# Minibinder swaps against a Pseudonocardia anti-sigma factor antagonist

The target is an anti-sigma factor antagonist from Pseudonocardia, or possibly one domain of it.

Target sequence: MKPAGDELRPDGCEPTAGYPRQEQLIDVRRIDRPDAVVVAVSGAVDILTAPRLRAAVAVALERPDGRPVLVDLTDVKFFGSPGLNVLAESAEQASAKPGFQPLRVVVDSNRPVLRPIELTGYDAILALYHDIEDAVSGKSFN

Starting binder, a helical design of 74 residues: SYSLYDLVEIFFYKKFDEALAIAKAKGDFELVEKLLKEYSNLVDDLEDIEDTQDPEDIIKIAKKYISILKKLQQ

Folding the sequences together gives this model.
Amino acid sequence: MKPAGDELRPDGCEPTAGYPRQEQLIDVRRIDRPDAVVVAVSGAVDILTAPRLRAAVAVALERPDGRPVLVDLTDVKFFGSPGLNVLAESAEQASAKPGFQPLRVVVDSNRPVLRPIELTGYDAILALYHDIEDAVSGKSFN
Amino acid sequence: SYSLYDLVEIFFYKKFDEALAIAKAKGDFELVEKLLKEYSNLVDDLEDIEDTQDPEDIIKIAKKYISILKKLQQ
């Protein structure tokens, strides 16, 4: 039994048997907080899984209800170049919204994600945060 | 400008990205898990020497993961 953050899955909620290989690779969840919409990601983001990240962020950006949109990558094990492209594309989409709230990326010191961002120079265009609390308060570390 | 450390890091990032894509396209999810584990090990090894970046240590890490990738992709 593996704990999943702060919440256990209910009994009777059968794991999605239709996704055995895809569920092994990535998990993307939307978490609605009073102060933020969080797109939480775990596993690996690559050419096969990046479309799920893209779709989740796009939905969050369309209906934030006045809240910032946070992409939480602190549990990601590999962040391939398609993931970097999604982040850059999504940041551009966020900047095009009325009232401009930059997309906020929570990465902490998770090096499988942070180092690709730094090495490609995307840290110049992405707002990066250590944790959700910093992201909500707008305290980027870059 | 990139240090030797950065260049080796970029090289392996690209190699693992490619290897993972190929493994996933083949449906070889056992290999995907092995690749993710070895990438985690590489990240740890590079972090351990980040403060000093001794070229001998960097080269040793590079040789190690070149060998690992060759074995996994045969």
């Amino acid at each position: 039994m593996k704990p999943a953050g702060d919440e256990l899955r209910p009994d009777g909620c059968e794991p999605t048997a239709g996704y055995p290989r895809q569920e092994q690779l990535i998990d993307v969840r939307r978490i609605d907080r009073p102060d933020a919409v969080v797109v939480a990601v775990s596993g690996a983001v690559d050419i096969l899984t990046a479309p799920r990240l893209r779709a989740a962020v796009a939905v969050a950006l369309e209906r934030p209800d006045g809240r910032p949109v946070l992409v939480d990558l602190t549990d990601v094990k590999f962040f391939g170049s398609p993931g970097l492209n999604v982040l850059a594309e999504s940041a551009e989409q966020a900047s095009a919204k009325p009232g401009f709230q930059p997309l906020r990326v929570v990465v902490d010191s998770n090096r499988p994600v942070l180092r690709p961002i730094e090495l490609t120079g995307y840290d110049a265009i992405l707002a990066l945060y250590h944790d959700i609390e910093d992201a909500v308060s707008g305290k980027s570390f870059n | 400008s990139y240090s030797l450390y950065d260049l080796v890091e970029i090289f392996f990032y690209k190699k693992f990205d490619e290897a993972l894509a190929i493994a996933k396209a083949k449906g070889d999810f056992e290999l995907v898990e092995k690749l993710l584990k070895e990438y985690s090990n590489l990240v740890d090894d590079l972090e351990d020497i980040e403060d000093t970046q001794d070229p001998e240590d960097i080269i040793k890490i590079a040789k190690k993961y070149i060998s690992i990738l060759k074995k996994l992709q045969q």

The site centers on a target loop running from K77 to G80 and a neighboring helical face, where P112, P116 and L119 offer nonpolar surface beside the positively charged R111 and R115. Every structure and binding outcome here is predicted, not measured. Each candidate is built on the current lead and compared with it, beginning with the starting binder.

## L36W

The L36W form of the binder is predicted to grip the target far less tightly. In the binder's second helix, L36 only grazes target A44 and F78. Tryptophan reaches target E23 and K77 instead, while packing is lost elsewhere, including that of binder Y13 on target F78. The large ring probably disturbs how the helices sit on the site.

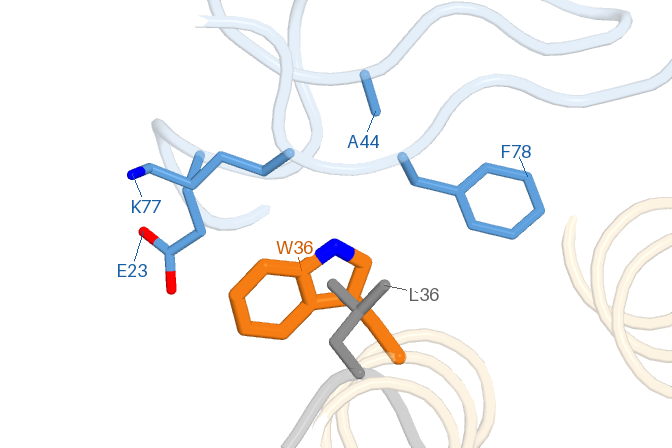
L36W near target E23, A44, K77 and F78, with the old side chain gray, the new one orange and target residues blue. Throughout, dashed lines are the polar contacts of just the one model drawn; the text follows the consensus of the predictions, so the two can differ.

## E9V

E9V is a large predicted loss for binding. E9, in the binder's first helix, lies against target R115 and L119 and forms a salt bridge with R115. Valine keeps the packing but cannot pair with the charge. That likely matters, and a new bridge from binder E47 to target R111 does not compensate.

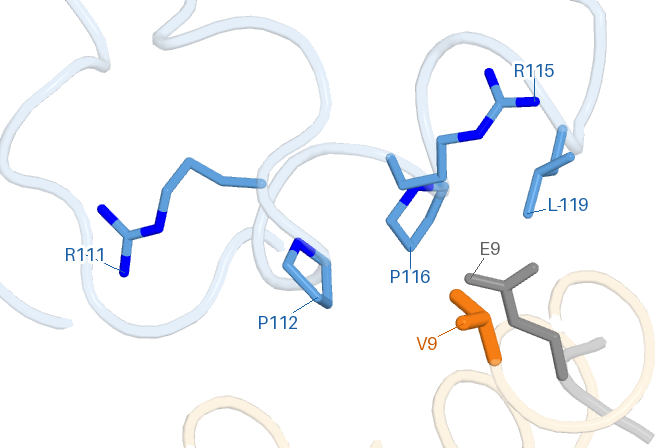
E9V with target R111, P112, R115, P116 and L119.

## Y13A/Y39N

If you make Y13A/Y39N, predicted binding drops sharply. In the lead, binder Y13 covers target F78, F79, G80 and P116 and hydrogen-bonds to the backbone of F79 and S81. Binder Y39 rests on target F78 and P112. With both rings gone, the model finds no reliable placement, and the blame cannot be divided between the swaps.

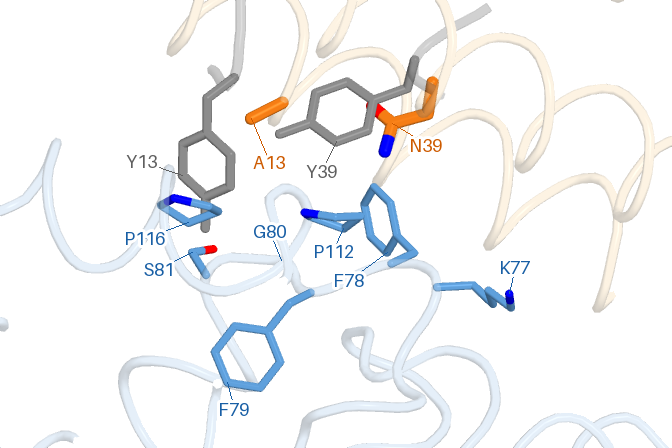
Y13A/Y39N with target K77 through S81, P112 and P116.

## Y2I/V43D

If we introduce Y2I/V43D, we expect looser binding. Near the binder's N-terminus, Y2 hydrogen-bonds to the backbone of target L119, whereas isoleucine makes no lasting contact. In the second helix, aspartate gains a salt bridge with target R111 but gives up valine's packing on P112. Either swap could be responsible.

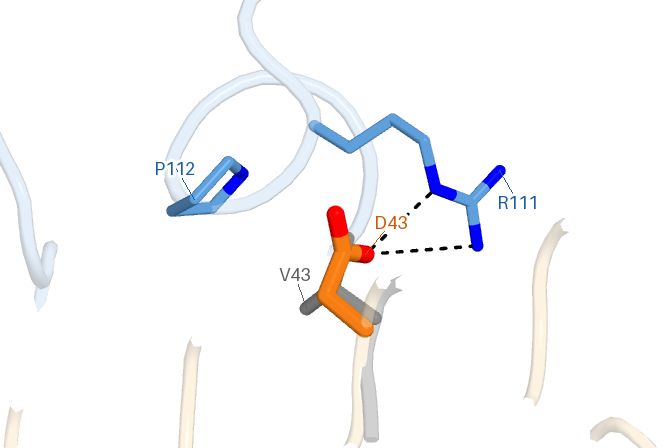
V43D with target R111 and P112.

## Y39W

The Y39W form grips the target less tightly in the model. Tryptophan keeps tyrosine's packing on target F78 and P112, extends to P116 and hydrogen-bonds to the P112 backbone. These added contacts do not explain the decline.

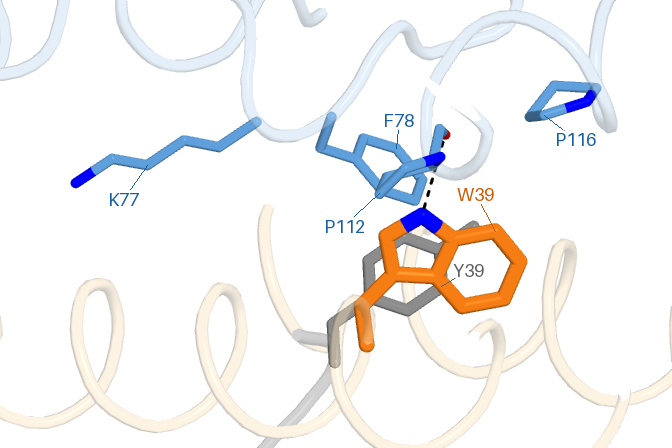
Y39W with target K77, F78, P112 and P116.

## Y39V

Y39V is a large computed loss for binding, and the binder no longer settles into a dependable pose. Valine is probably too short to span target F78 and P112 as the ring does. Since tryptophan also falls short, this spot seems to suit tyrosine's particular size and shape.

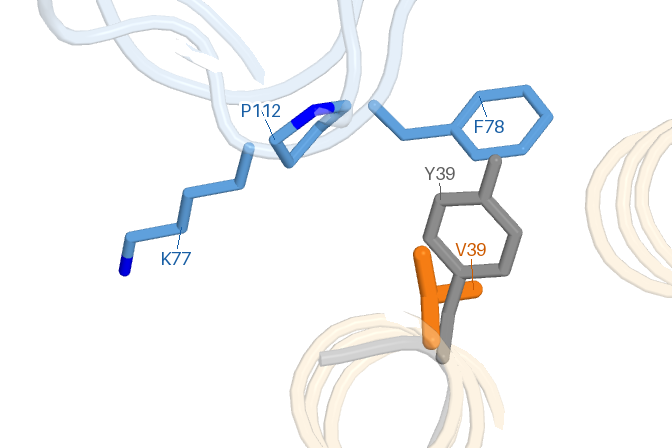
Y39V laid onto the earlier design's pose, with target K77, F78 and P112.

## E47L

If you make E47L, predicted binding stays about where it is. Glutamate and leucine both lie against target R111 from the binder's second helix. E47 has no salt bridge in the lead, so its charge appears dispensable. The swap is not carried forward.

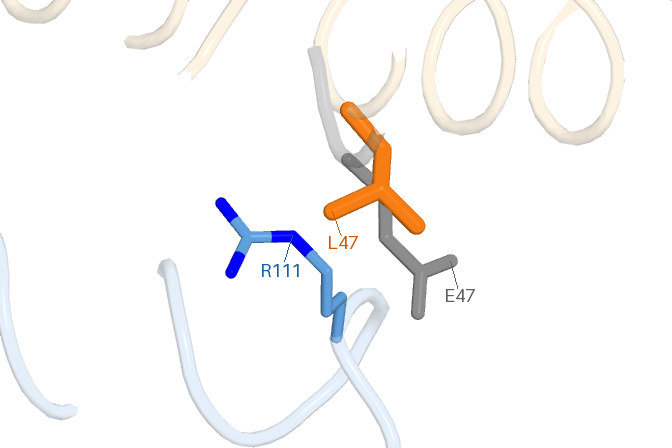
E47L beside target R111.

## L36R

If we introduce L36R, the prediction is much looser binding, with no trustworthy pose. A long, charged side chain replaces the leucine beside target A44 and F78. Together with L36W, this suggests that the position has little tolerance for larger residues, however lightly leucine touches the target.

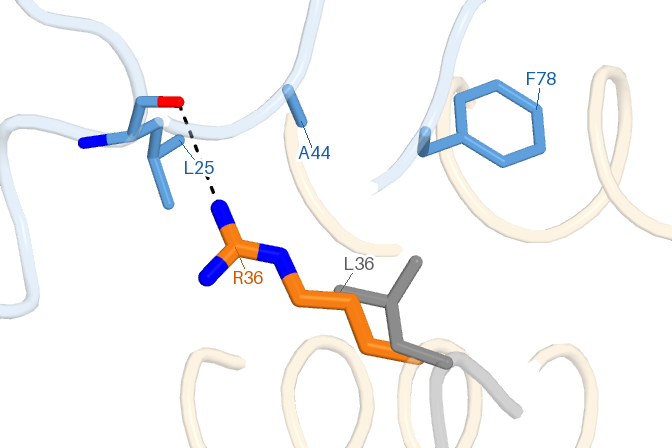
L36R with target L25, A44 and F78.

## K24A/E30D

The K24A/E30D form is predicted to grip the target more tightly. Binder K24, in the first helix, packs on target L25, D46 and L48 and forms a salt bridge with D46. Alanine keeps only the L48 contact. In the second helix, E30 has no stable partner, while aspartate pairs with target R21. Elsewhere, binder E9 gains a bridge to target R111 and some packing is lost.

The new charge pairs may outweigh the losses, but neither swap is tested alone. This candidate becomes the current lead.

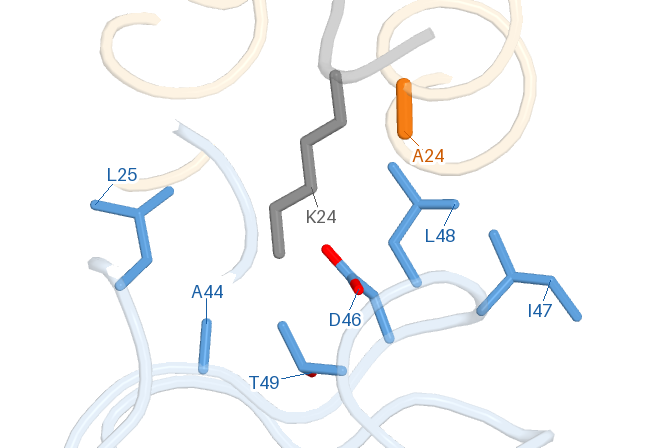
K24A with target L25, A44 and D46 through T49.

## Y13F

Y13F is a predicted loss for binding. Phenylalanine packs on target F78, G80 and P116 just as tyrosine does, but without the hydroxyl it makes no hydrogen bond to the backbone of F79 or S81. This points to a need for a polar group as well as a ring.

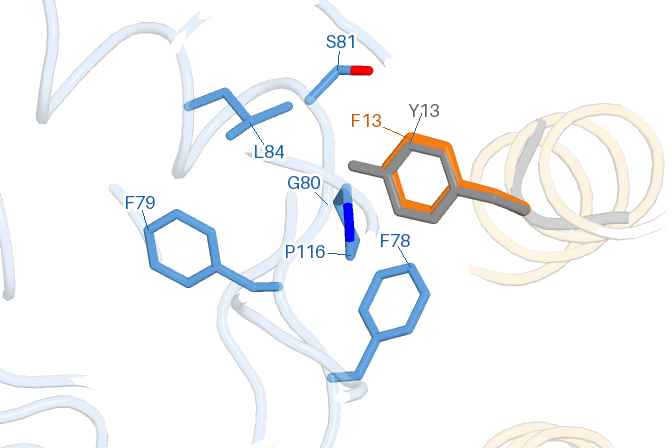
Y13F with target F78 through S81, L84 and P116.

## Y13W

If you make Y13W, computed binding goes up. Tryptophan retains the packing on target F78, G80 and P116 and adds S81, L84 and T120. The hydrogen bond to the S81 backbone goes, but the one to F79 remains, presumably through the indole NH. The larger ring seems to fill the space more fully while still supplying the donor that phenylalanine lacks. Y13W joins the current lead.

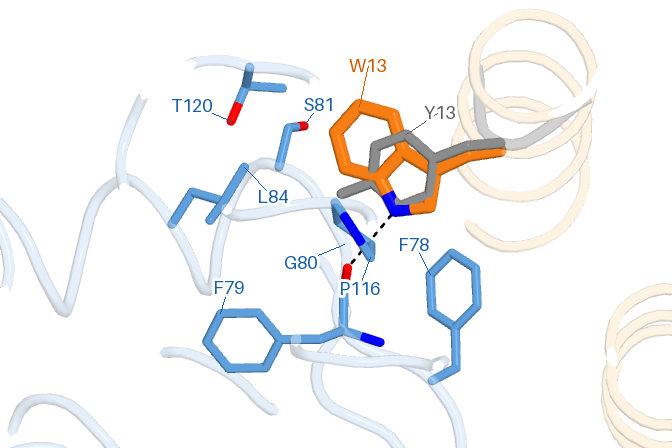
Y13W with target F78 through S81, L84, P116 and T120.

## W13K

If we introduce W13K, we expect far looser binding, and the model cannot place the binder with confidence. Lysine can donate hydrogen bonds, but it has no flat face to lay against target F78, G80 and P116. It would also bring a charge into largely nonpolar surroundings. A donor alone is apparently not enough.

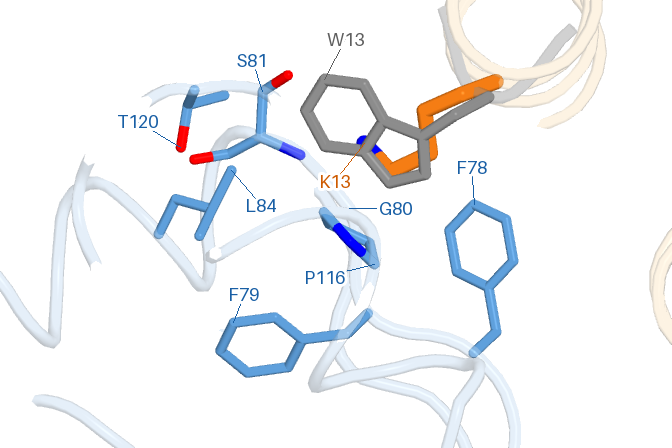
W13K with target F78 through S81, L84, P116 and T120.

## D17E/E33K

The D17E/E33K form grips the target more tightly in the prediction. In the lead, first-helix D17 packs on target F78 and G80 and hydrogen-bonds to both the backbone and side chain of S81. The longer glutamate keeps the F78 contact and the backbone bond. Second-helix E33 has a salt bridge to target R21, while lysine finds no regular partner.

Elsewhere, binder K14 gains a hydrogen bond to target S81, F29 meets target Q24, and V43 packs on target R111. Other contacts go, including the bridge from binder E9 to target R111. A small resettling of the interface may explain the gain, which cannot be credited to either swap alone. Both enter the current lead.

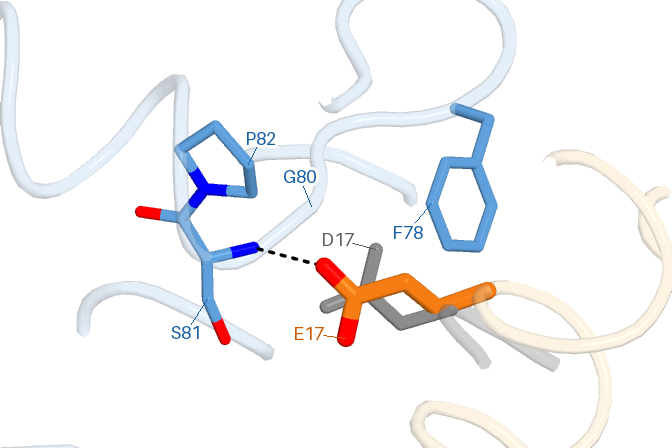
D17E with target F78, G80, S81 and P82.

## A24T/F29L

A24T/F29L is roughly binding-neutral in the model. Binder A24 only brushes target L48, while threonine packs on L25 and L48. At binder position 29, leucine trades phenylalanine's contact with target Q24 for one with P20. This edge of the site may be forgiving, or the effects may cancel. The lead is unchanged.

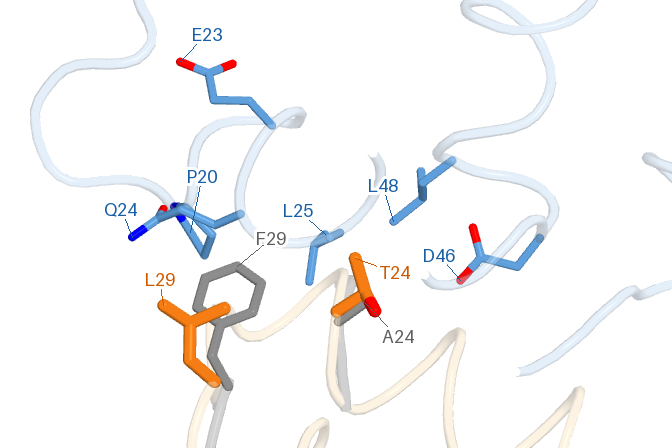
A24T/F29L with target P20, E23, Q24, L25, D46 and L48.

## F16R

If you make F16R, predicted binding falls steeply and no convincing pose remains. Binder F16, in the first helix, makes only slight contact with target F78, too little to explain the result. The ring may support the binder's own fold, or a charge may be unwelcome so near F78.

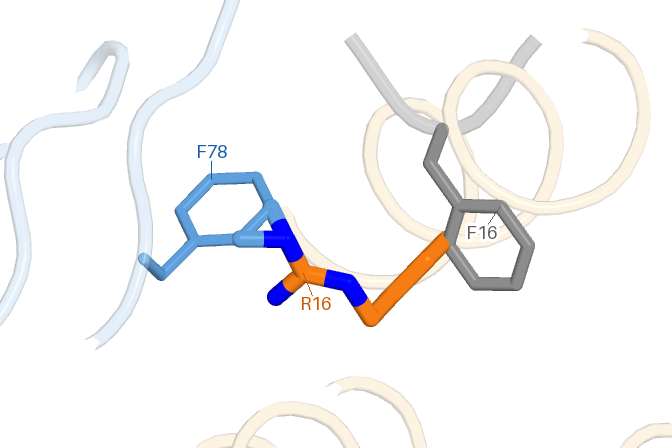
F16R beside target F78.

## D30Y

If we introduce D30Y, we expect essentially steady binding. In the current lead, binder D30 no longer has a consistent target contact. Tyrosine picks up packing on target L8, outside the main site, with no evident benefit. The swap is not kept.

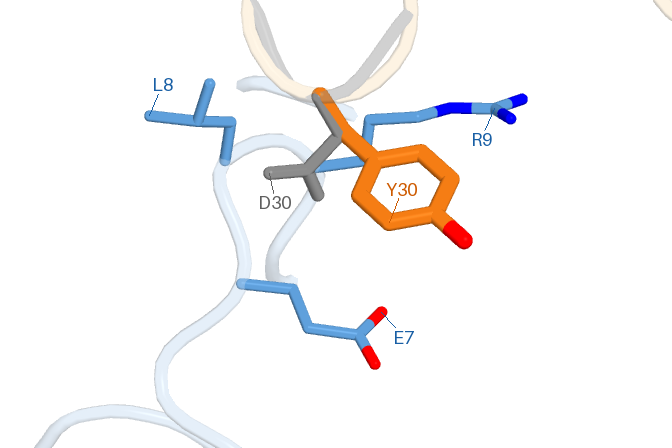
D30Y with target E7, L8 and R9, the old binder laid onto the new pose.

## The resulting design

The best design overall is the lead produced by D17E/E33K, carrying Y13W/D17E/K24A/E30D/E33K relative to the start. It is predicted to bind far better than the starting binder, and its interface is modelled with confidence.

Final sequence: SYSLYDLVEIFFWKKFEEALAIAAAKGDFDLVKKLLKEYSNLVDDLEDIEDTQDPEDIIKIAKKYISILKKLQQ

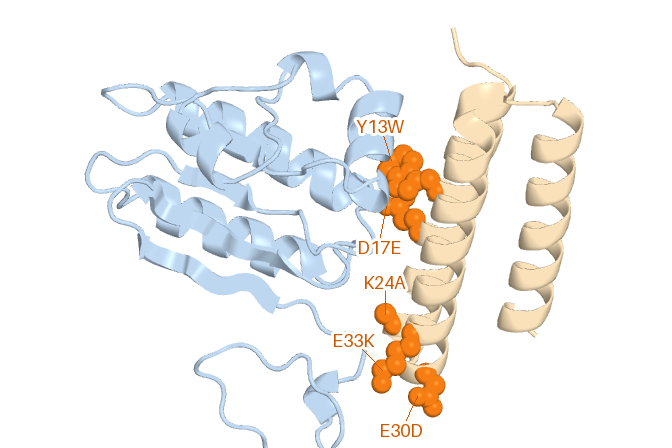
The final complex, with the target pale blue, the binder pale orange and side chains that differ from the start as orange spheres.

## What this target wants

The predictions favor aromatic residues around target F78 and the nearby prolines. Binder position 13 does best with a large ring that can also hydrogen-bond to the target's F79 backbone: tryptophan leads, followed by tyrosine and then phenylalanine. Position 39, against target F78 and P112, favors tyrosine over both tryptophan and valine.

They also favor acidic residues facing the target's arginines, most clearly binder E9 against R115. In the final model, binder D6 also pairs with target R115 and E50 with R111, while I10 covers target L119, though none of these three is tested. Binder K14 and E17 hydrogen-bond to target S81. Positions 30 and 47 look more permissive, as may 24 and 29.

The models argue against lysine at binder position 13, valine at 9, arginine at 16, and tryptophan or arginine at 36. Lightly touching residues such as F16 and L36 are not necessarily free to change, and extra contacts, as with Y39W, do not guarantee better predicted binding.